# Mutations in a minibinder against a histidine phosphatase family protein

The starting design was a 65-residue minibinder that rested its second and third helices against a histidine phosphatase family protein from Eubacteriales. Every structure, gain, loss and neutral result described here was computed rather than measured.

Target sequence: MRVLLVRHGETDWNAAGKIQGVSDIALNERGRAQAAELAGRLAGEGAERIYSSPLKRACETAEILGRALNLPVLAAPELTELNFGVWEGCSWAEIGERWPEQFSAYSADRRNYAPPGGESYADMLRRAAPFIGRLRKAPGGAAVCVAHSAVIRALMADELGLEVGESYKAIRLPNGVVMALESLN

Starting binder sequence: MFKRYDFSNMSEEELLEELKKLRKKGDKEEFFDFSNQLLQYLLSKGNKKFAKKVFKEVKEGYKNF

The two are predicted to dock like this:
């Protein structure tokens, strides 16, 4: 199947520039509007089902899409955002000030360095990449996968053979973005 | 602001030239809007080889803004 990776709608922590990770922040009003508009953009893509991260912001986005498109919504824990550990609720500027050595280590090797109390991109990809791979090899039209910026960025970086640490500066993933992955079937 | 690009009638050489022109122009929003739409288009077509070239050009542009 084709896989349509969708970043959830906006939350108040997105608007405030705060790292969310596994912190379970709900959509704000703009985020719900983004999800409703996104349904129109996904019409005609041949989607047969919606998979969603279990986090509220993704699940709410997926439910809005599922109602608008008349598609089943299935939970996919494999799509849960990167666990940022003790950095959750902070801005990147705050992280650089409060944990300068740990942030330097993270910036040098995002793939293998886990934020304190969190997980590395490699840990996240071990759960997310096989799930996405199975969908791409399955027969059918398309599947929508509602996920998060770090999950989508990591999957895109692997698809393109890019370094994760450099990709976030070059690839914008606004709330409601759709990133398509080609079928492997 | 709401410009939608049509990439289907441009060659890879023309697209790279356009990226370089937008970088030299210095409008960050226009450069990243064009490049983000182009990357989405290329991935939807399975053109990973050219998408990697585009990403490399965008990364150089980001360093210079």
């Amino acid at each position: 199947m084709r896989v349509l990776l969708v970043r959830h709608g906006e939350t108040d922590w997105n608007a405030a520039g705060k790292i969310q990770g596994v912190s379970d922040i709900a959509l704000n009003e703009r985020g719900r509007a983004q999800a409703a508009e996104l349904a129109g953009r996904l019409a005609g893509e041949g989607a047969e089902r919606i998979y969603s991260s279990p986090l509220k912001r993704a699940c709410e986005t997926a439910e809005i899409l599922g109602r608008a498109l008349n598609l089943p919504v299935l939970a996919a824990p494999e799509l849960t955002e990167l666990n940022f550990g003790v950095w959750e609720g902070c801005s990147w500027a705050e992280i650089g000030e409060r944990w300068p050595e740990q942030f330097s280590a993270y910036s040098a090797d995002r793939r293998n360095y886990a934020p304190p109390g969190g997980e590395s991109y490699a840990d996240m990809l071990r759960r997310a990449a096989p799930f996405i791979g199975r969908l791409r090899k399955a027969p059918g039209g398309a599947a929508v996968c509602v996920a998060h910026s770090a999950v989508i960025r990591a999957l895109m970086a692997d698809e393109l053979g890019l370094e994760v640490g450099e990709s976030y500066k070059a690839i914008r993933l606004p709330n409601g973005v759709v990133m398509a992955l080609e079928s492997l079937n | 602001m709401f410009k939608r690009y049509d990439f289907s009638n441009m060659s890879e050489e023309e697209l790279l030239e356009e990226l370089k022109k937008l970088r030299k122009k210095g409008d960050k929003e226009e450069f990243f809007d064009f490049s983000n739409q182009l990357l989405q288009y290329l991935l939807s077509k399975g053109n990973k080889k050219f998408a990697k070239k585009v990403f490399k050009e965008v990364k150089e542009g980001y360093k210079n803004f």

On binder helix 2, Glu29, Phe32 and Asn36 gathered around target Arg172, Gln40 lay on target Val177 and Met179, and Leu43 met target Met156 and Leu160. On helix 3, Lys48 formed a salt bridge with target Glu159, while Phe55, Val58 and Tyr62 together covered target Leu162, Glu166, Lys169 and Ala170. Each step mutated the parent sequence, meaning the best binder up to that point.

Step 1. F32Y and Y62K replaced two aromatic residues, Phe32 against target Arg172 and Tyr62 against target Lys169. Predicted affinity was essentially unchanged, and the parent sequence was kept. Tyr32 had no lasting contact, while Lys62 still lay against Lys169, bringing two positive charges together. Neither original contact appeared essential.

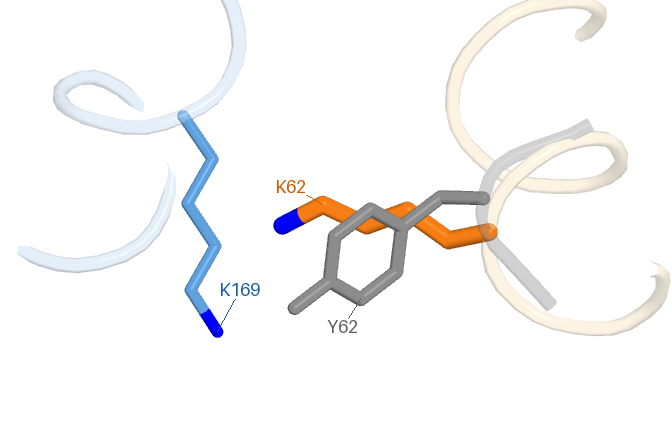
Y62K beside target Lys169, with the old binder laid onto the new pose, the old side chain in gray, the new one in orange and the target residue in blue. The close-ups each come from a single predicted structure, whose polar contacts are dashed; the description keeps to bonds found in a majority of the models.

Step 2. F32L put a smaller hydrophobic residue in place of the ring on target Arg172, and K45N changed a helix 2 lysine with no regular target partner. The pair left predicted affinity about level and was dropped. Neither new residue held a contact, again suggesting that the Phe32 ring contributed little.

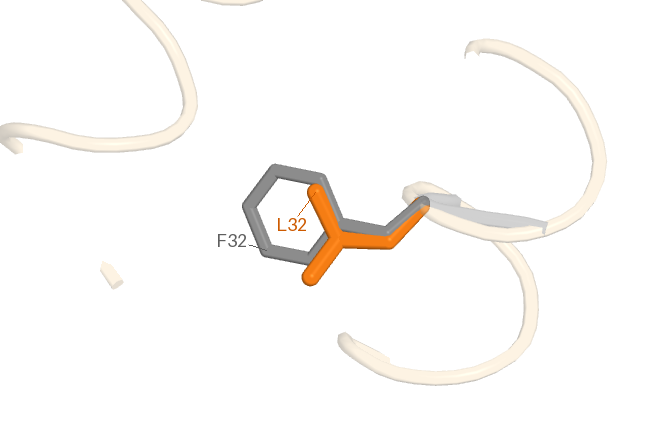
F32L, with the old binder laid onto the new pose and no target residue near enough to draw.

Step 3. K59R and Y62I altered helix 3, where Lys59 grazed target Glu166 and Tyr62 rested on target Lys169. With no real change in predicted affinity, the parent sequence stood. Arg59 formed a salt bridge with Glu166, and Ile62 touched target Lys169 and Ala170. Binder Leu43 lost contact with target Leu160, which may have offset these additions.

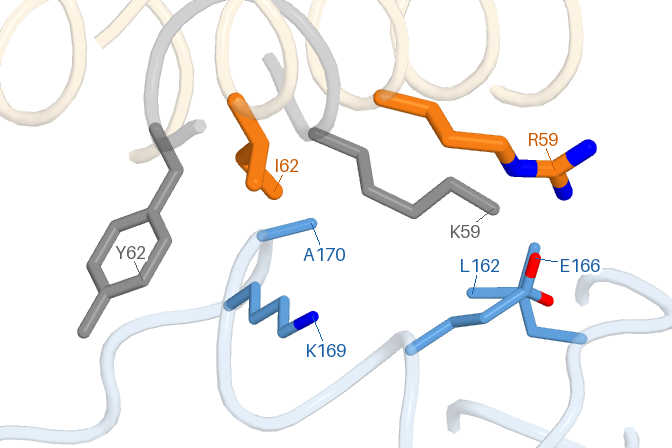
Y62I and K59R with target Leu162, Glu166, Lys169 and Ala170.

Step 4. F32I and Y62M exchanged the rings on target Arg172 and Lys169 for nonaromatic hydrophobic side chains. Predicted affinity was higher, and both mutations entered the parent sequence. Neither new residue touched the target consistently, and binder Gln40 and Val58 lost their respective contacts with target Met179 and Ala170. The contacts did not explain the gain.

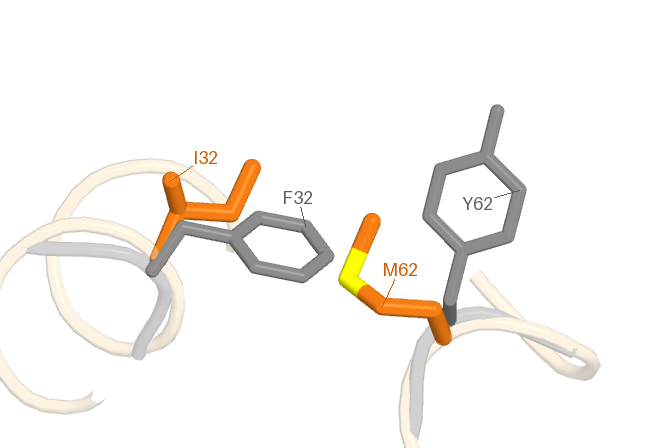
Y62M and F32I, with the old binder laid onto the new pose and no target residue within drawing range.

Step 5. L39K introduced a charge where Leu39 touched target Ala170, and K48R replaced the lysine paired with target Glu159. The variant had lower predicted affinity and was discarded. It adopted a different pose, with Lys39 hydrogen-bonded to the Ala170 backbone but close to the positive target Arg172. Arg48 lacked the salt bridge and only brushed target Gly161, Leu162 and Glu166. Either repulsion or the lost pairing could have been responsible.

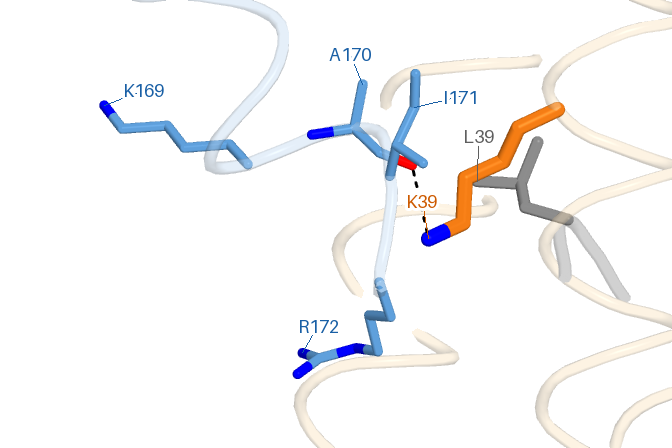
L39K with target Lys169, Ala170, Ile171 and Arg172.

Step 6. N36T changed a residue lying against target Arg172, and V58A trimmed one that no longer had a steady contact. Predicted affinity came out higher, so both were carried forward. The pose shifted: Thr36 hydrogen-bonded to the Arg172 backbone, binder Glu29 and Ile32 also engaged that arginine, and Ala58 skimmed target Ala170. A better fit around Arg172 plausibly outweighed the loosening of binder Leu43 from target Leu160, Met179 and Ala180.

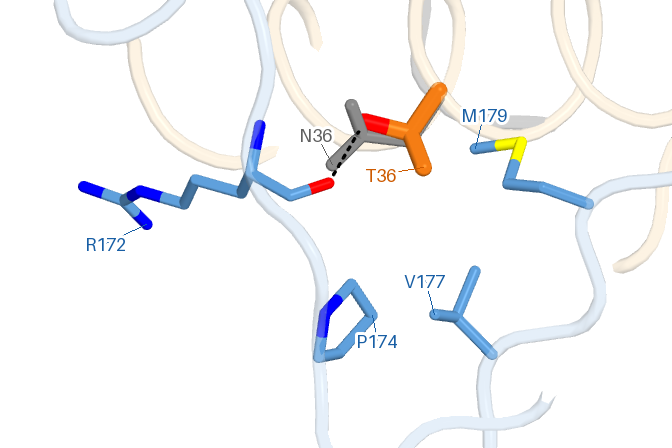
N36T with target Arg172, Pro174, Val177 and Met179, the old binder laid onto the new pose.

Step 7. G46D added an acid at a loop glycine lightly touching target Glu182, and K59R replaced a lysine now salt-bridged to target Glu166. Predicted affinity was lower, and neither was kept. Arg59 preserved the bridge, while Asp46 lay against Glu182 and near target Glu159. Crowding of negative charges seemed the likelier cause, since K59R had been part of a neutral pair in step 3.

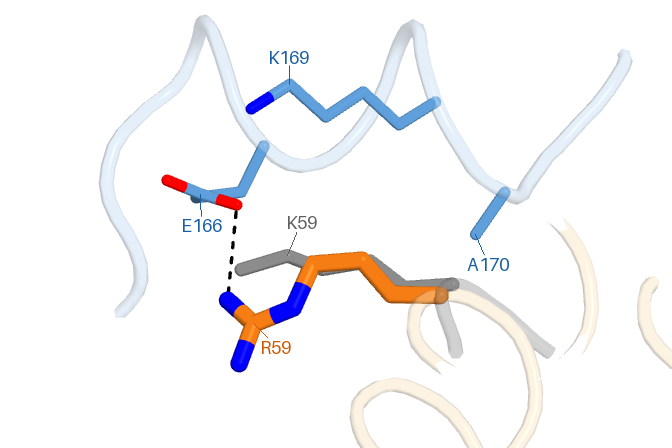
K59R with target Glu166, Lys169 and Ala170.

Step 8. E29D shortened the acid paired with target Arg172, and L43F enlarged a leucine that only just reached target Met156, Leu160, Met179 and Ala180. Higher predicted affinity made this the parent sequence. Asp29 kept the salt bridge, and Phe43 settled against target Met156, Glu159, Leu160, Met179 and Leu181. The ring probably filled this largely hydrophobic patch better, although the mutations were not tested separately.

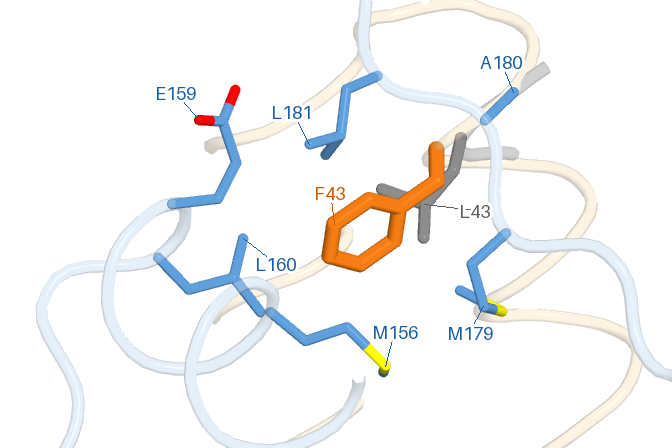
L43F with target Met156, Glu159, Leu160, Met179, Ala180 and Leu181.

Step 9. T36E replaced the threonine bonded to the backbone of target Arg172, and L39F enlarged the leucine on target Ile171. Predicted affinity hardly moved, and the parent sequence remained. Glu36 made a salt bridge with Arg172, and Phe39 spread over target Met156, Leu160, Ile171 and Met179. These contacts may only have made up for the lost backbone hydrogen bond.

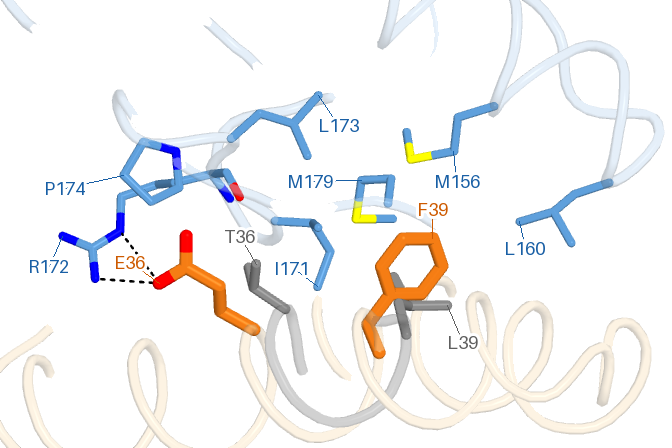
L39F and T36E with target residues including Met156, Leu160, Ile171, Arg172 and Met179.

Step 10. Q40H changed the glutamine on target Val177 and Met179, and K48L removed a lysine bridging target Glu159 and Glu182. Predicted affinity was far lower, and the pair was rejected. His40 traded Met179 for target Pro174 and a hydrogen bond to the Arg172 backbone. Leu48 touched Glu159 but could form neither salt bridge, and binder Phe43 lost target Leu181. A poorly fitting ring, the missing charge or both may have contributed.

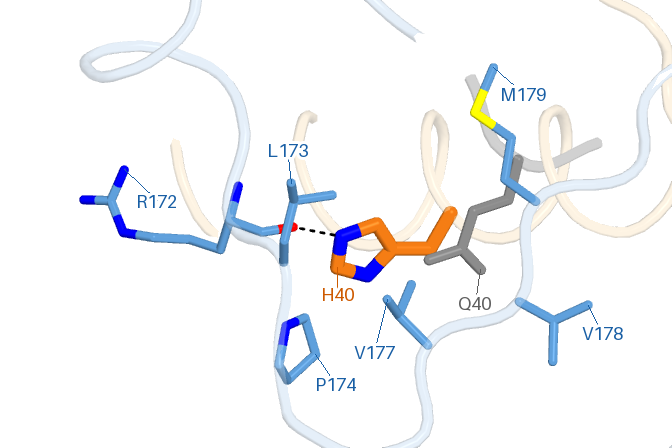
Q40H with target residues including Arg172, Pro174, Val177 and Met179.

Step 11. K52F and K59N replaced two helix 3 lysines, the first lying on target Leu160 and Leu162, the second paired with target Glu166. The effect on predicted affinity was neutral, and neither was adopted. Phe52 touched only Leu162, Asn59 hydrogen-bonded to the target backbone at Glu166 and Ala170, and binder Lys56 took over the salt bridge. The exchanges apparently balanced.

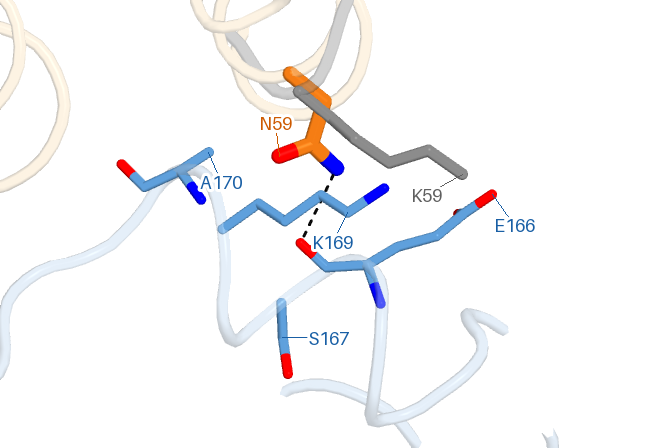
K59N with target Glu166, Ser167, Lys169 and Ala170.

Step 12. I32F restored the ring where Ile32 touched target Arg172, and K48L again removed the bridges to target Glu159 and Glu182. Predicted affinity stayed about the same, so the parent sequence was retained. Phe32 contacted target Ala170 and Arg172, and Leu48 lay on Glu159 and target Leu160. Unless Phe32 masked a loss, the bridges were dispensable, which pointed toward His40 as the problem in step 10.

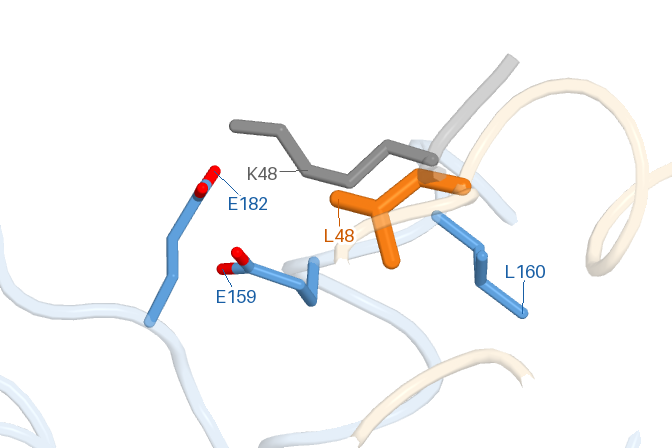
K48L with target Glu159, Leu160 and Glu182.

Step 13. Q40I made the residue on target Val177 and Met179 hydrophobic, and F55G removed a ring covering target Leu162, Glu166, Ser167 and Ile171. The pair gave higher predicted affinity and joined the parent sequence. Ile40 kept both nonpolar partners, which probably suited it better than glutamine. Gly55 scarcely reached Leu162, and binder Phe43 and Lys52 lost some packing, but binder Leu39 gained target Met156 and Leu160. Removing the ring may have let the helices reseat.

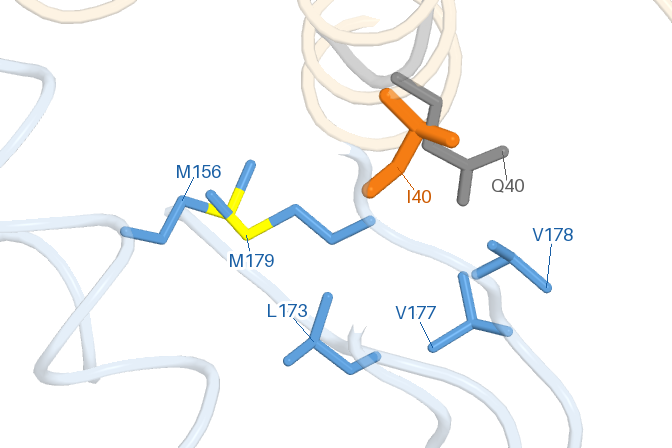
Q40I with target Met156, Leu173, Val177, Val178 and Met179.

Step 14. K56E reversed a charge with no steady target partner, and K59L replaced the lysine salt-bridged to target Glu166. Predicted affinity moved higher, and both were retained. Glu56 merely grazed target Leu162, whereas Leu59 nestled among target Leu162, Glu166, Lys169 and Ala170. Binder Thr36 gained a hydrogen bond to the Ala170 backbone and Ala51 met target Leu160, although Leu39 and Met62 lost some contacts. Nonpolar packing at position 59 may have been worth more than the salt bridge.

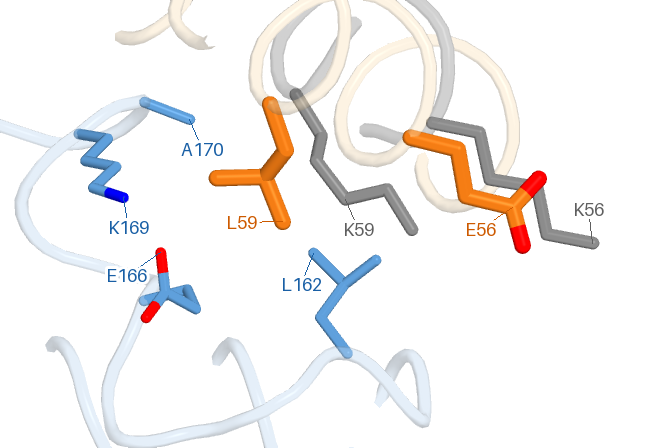
K59L and K56E with target Leu162, Glu166, Lys169 and Ala170.

Step 15. M1D changed the first residue, which had no stable target contact, and I40Y replaced the isoleucine on target Val177. Much lower predicted affinity ruled the pair out. Asp1 remained free, while Tyr40 touched Val177 and target Met179 and, like His40, bonded to the target Arg172 backbone. Binder Ser35 and Thr36 lost their hydrogen bonds to target Ala170, as did the Asp29 backbone to Arg172. A ring at position 40 probably disturbed the seating of helix 2.

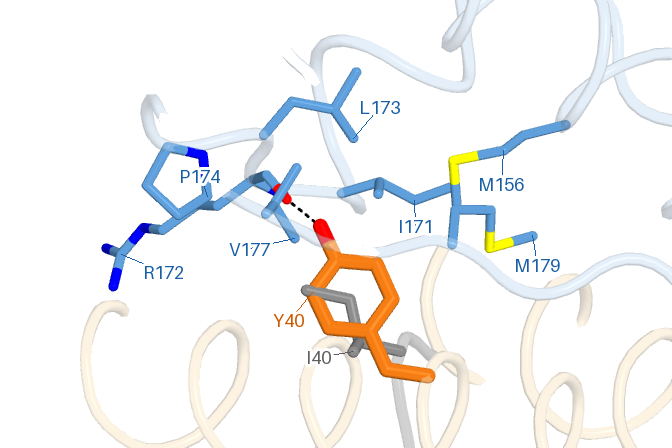
I40Y with target residues including Arg172, Val177 and Met179.

Step 16. A51S and G55S placed hydroxyl groups where Ala51 rested on target Leu160 and Gly55 brushed target Leu162. Predicted affinity proved far lower, and the parent sequence stood. Ser51 had little contact with Leu160, while Ser55 pressed on both leucines. Binder Asp29 and Asp33 lost polar links to target Arg172, and Thr36 its bond to target Ala170. The hydroxyls were probably costly to bury against leucines, whose side chains cannot hydrogen-bond.

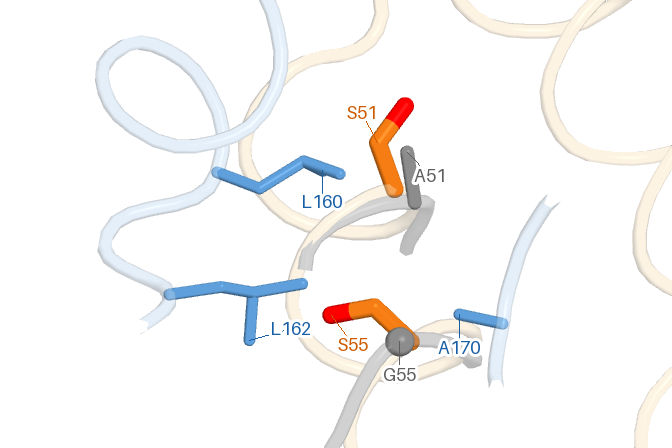
G55S and A51S with target Leu160, Leu162 and Ala170.

Step 17. I32D put an acid in place of the isoleucine on target Arg172, and F43I replaced the ring spanning target Met156, Glu159, Leu160, Met179 and Leu181. The variant was much lower in predicted affinity and was set aside. Asp32 touched Arg172 without forming a salt bridge, and binder Asp33 lost its own. Ile43 no longer reached Glu159 or Leu181. Underfilling this patch would agree with step 8, though Asp32 may have shared the blame.

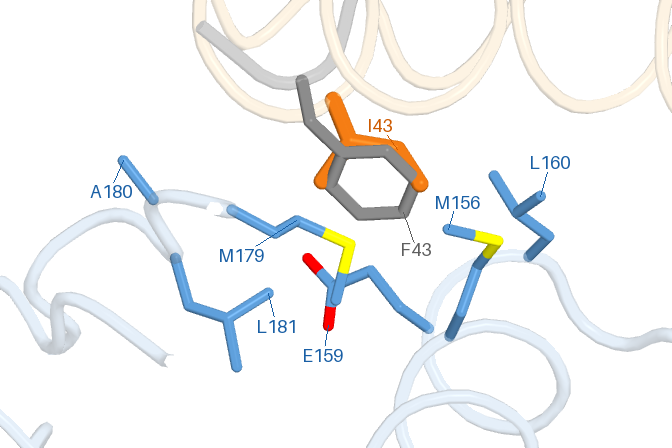
F43I with target Met156, Glu159, Leu160, Met179, Ala180 and Leu181.

The best design came from step 14 and carried E29D, F32I, N36T, Q40I, L43F, F55G, K56E, V58A, K59L and Y62M. Its predicted affinity was far higher than that of the starting design, and its interface was modelled with confidence.

Final binder sequence: MFKRYDFSNMSEEELLEELKKLRKKGDKDEFIDFSTQLLIYLFSKGNKKFAKKVGEEALEGMKNF

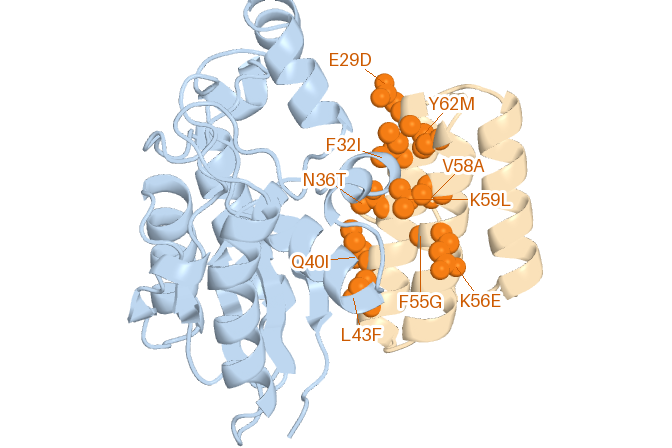
The final complex, with the target in pale blue, the binder in pale orange and side chains that differ from the start as orange spheres.

Because mutations came in pairs, preferences at single positions remained inferences. The predictions favored a hydrophobic center on the binder: phenylalanine at 43 on the target patch around Met156, Leu160 and Met179, isoleucine at 40 on target Val177, and a nonpolar residue at 39 on target Ile171. On helix 3 they favored small residues without hydroxyls at 51 and 55, facing target Leu160 and Leu162, and leucine at 59 beside target Ala170.

The favored polar anchor lay around target Arg172, with binder aspartates at 29 and 33 pairing with its charge, a hydrophobic residue at 32 alongside it, and Ser35 and Thr36 bonding to the nearby target backbone. The predictions disfavored designs with a ring at 40, serines at 51 and 55, lysine at 39 near target Arg172, an acid at 46 near target Glu159, or an acid at 32 combined with a smaller side chain at 43.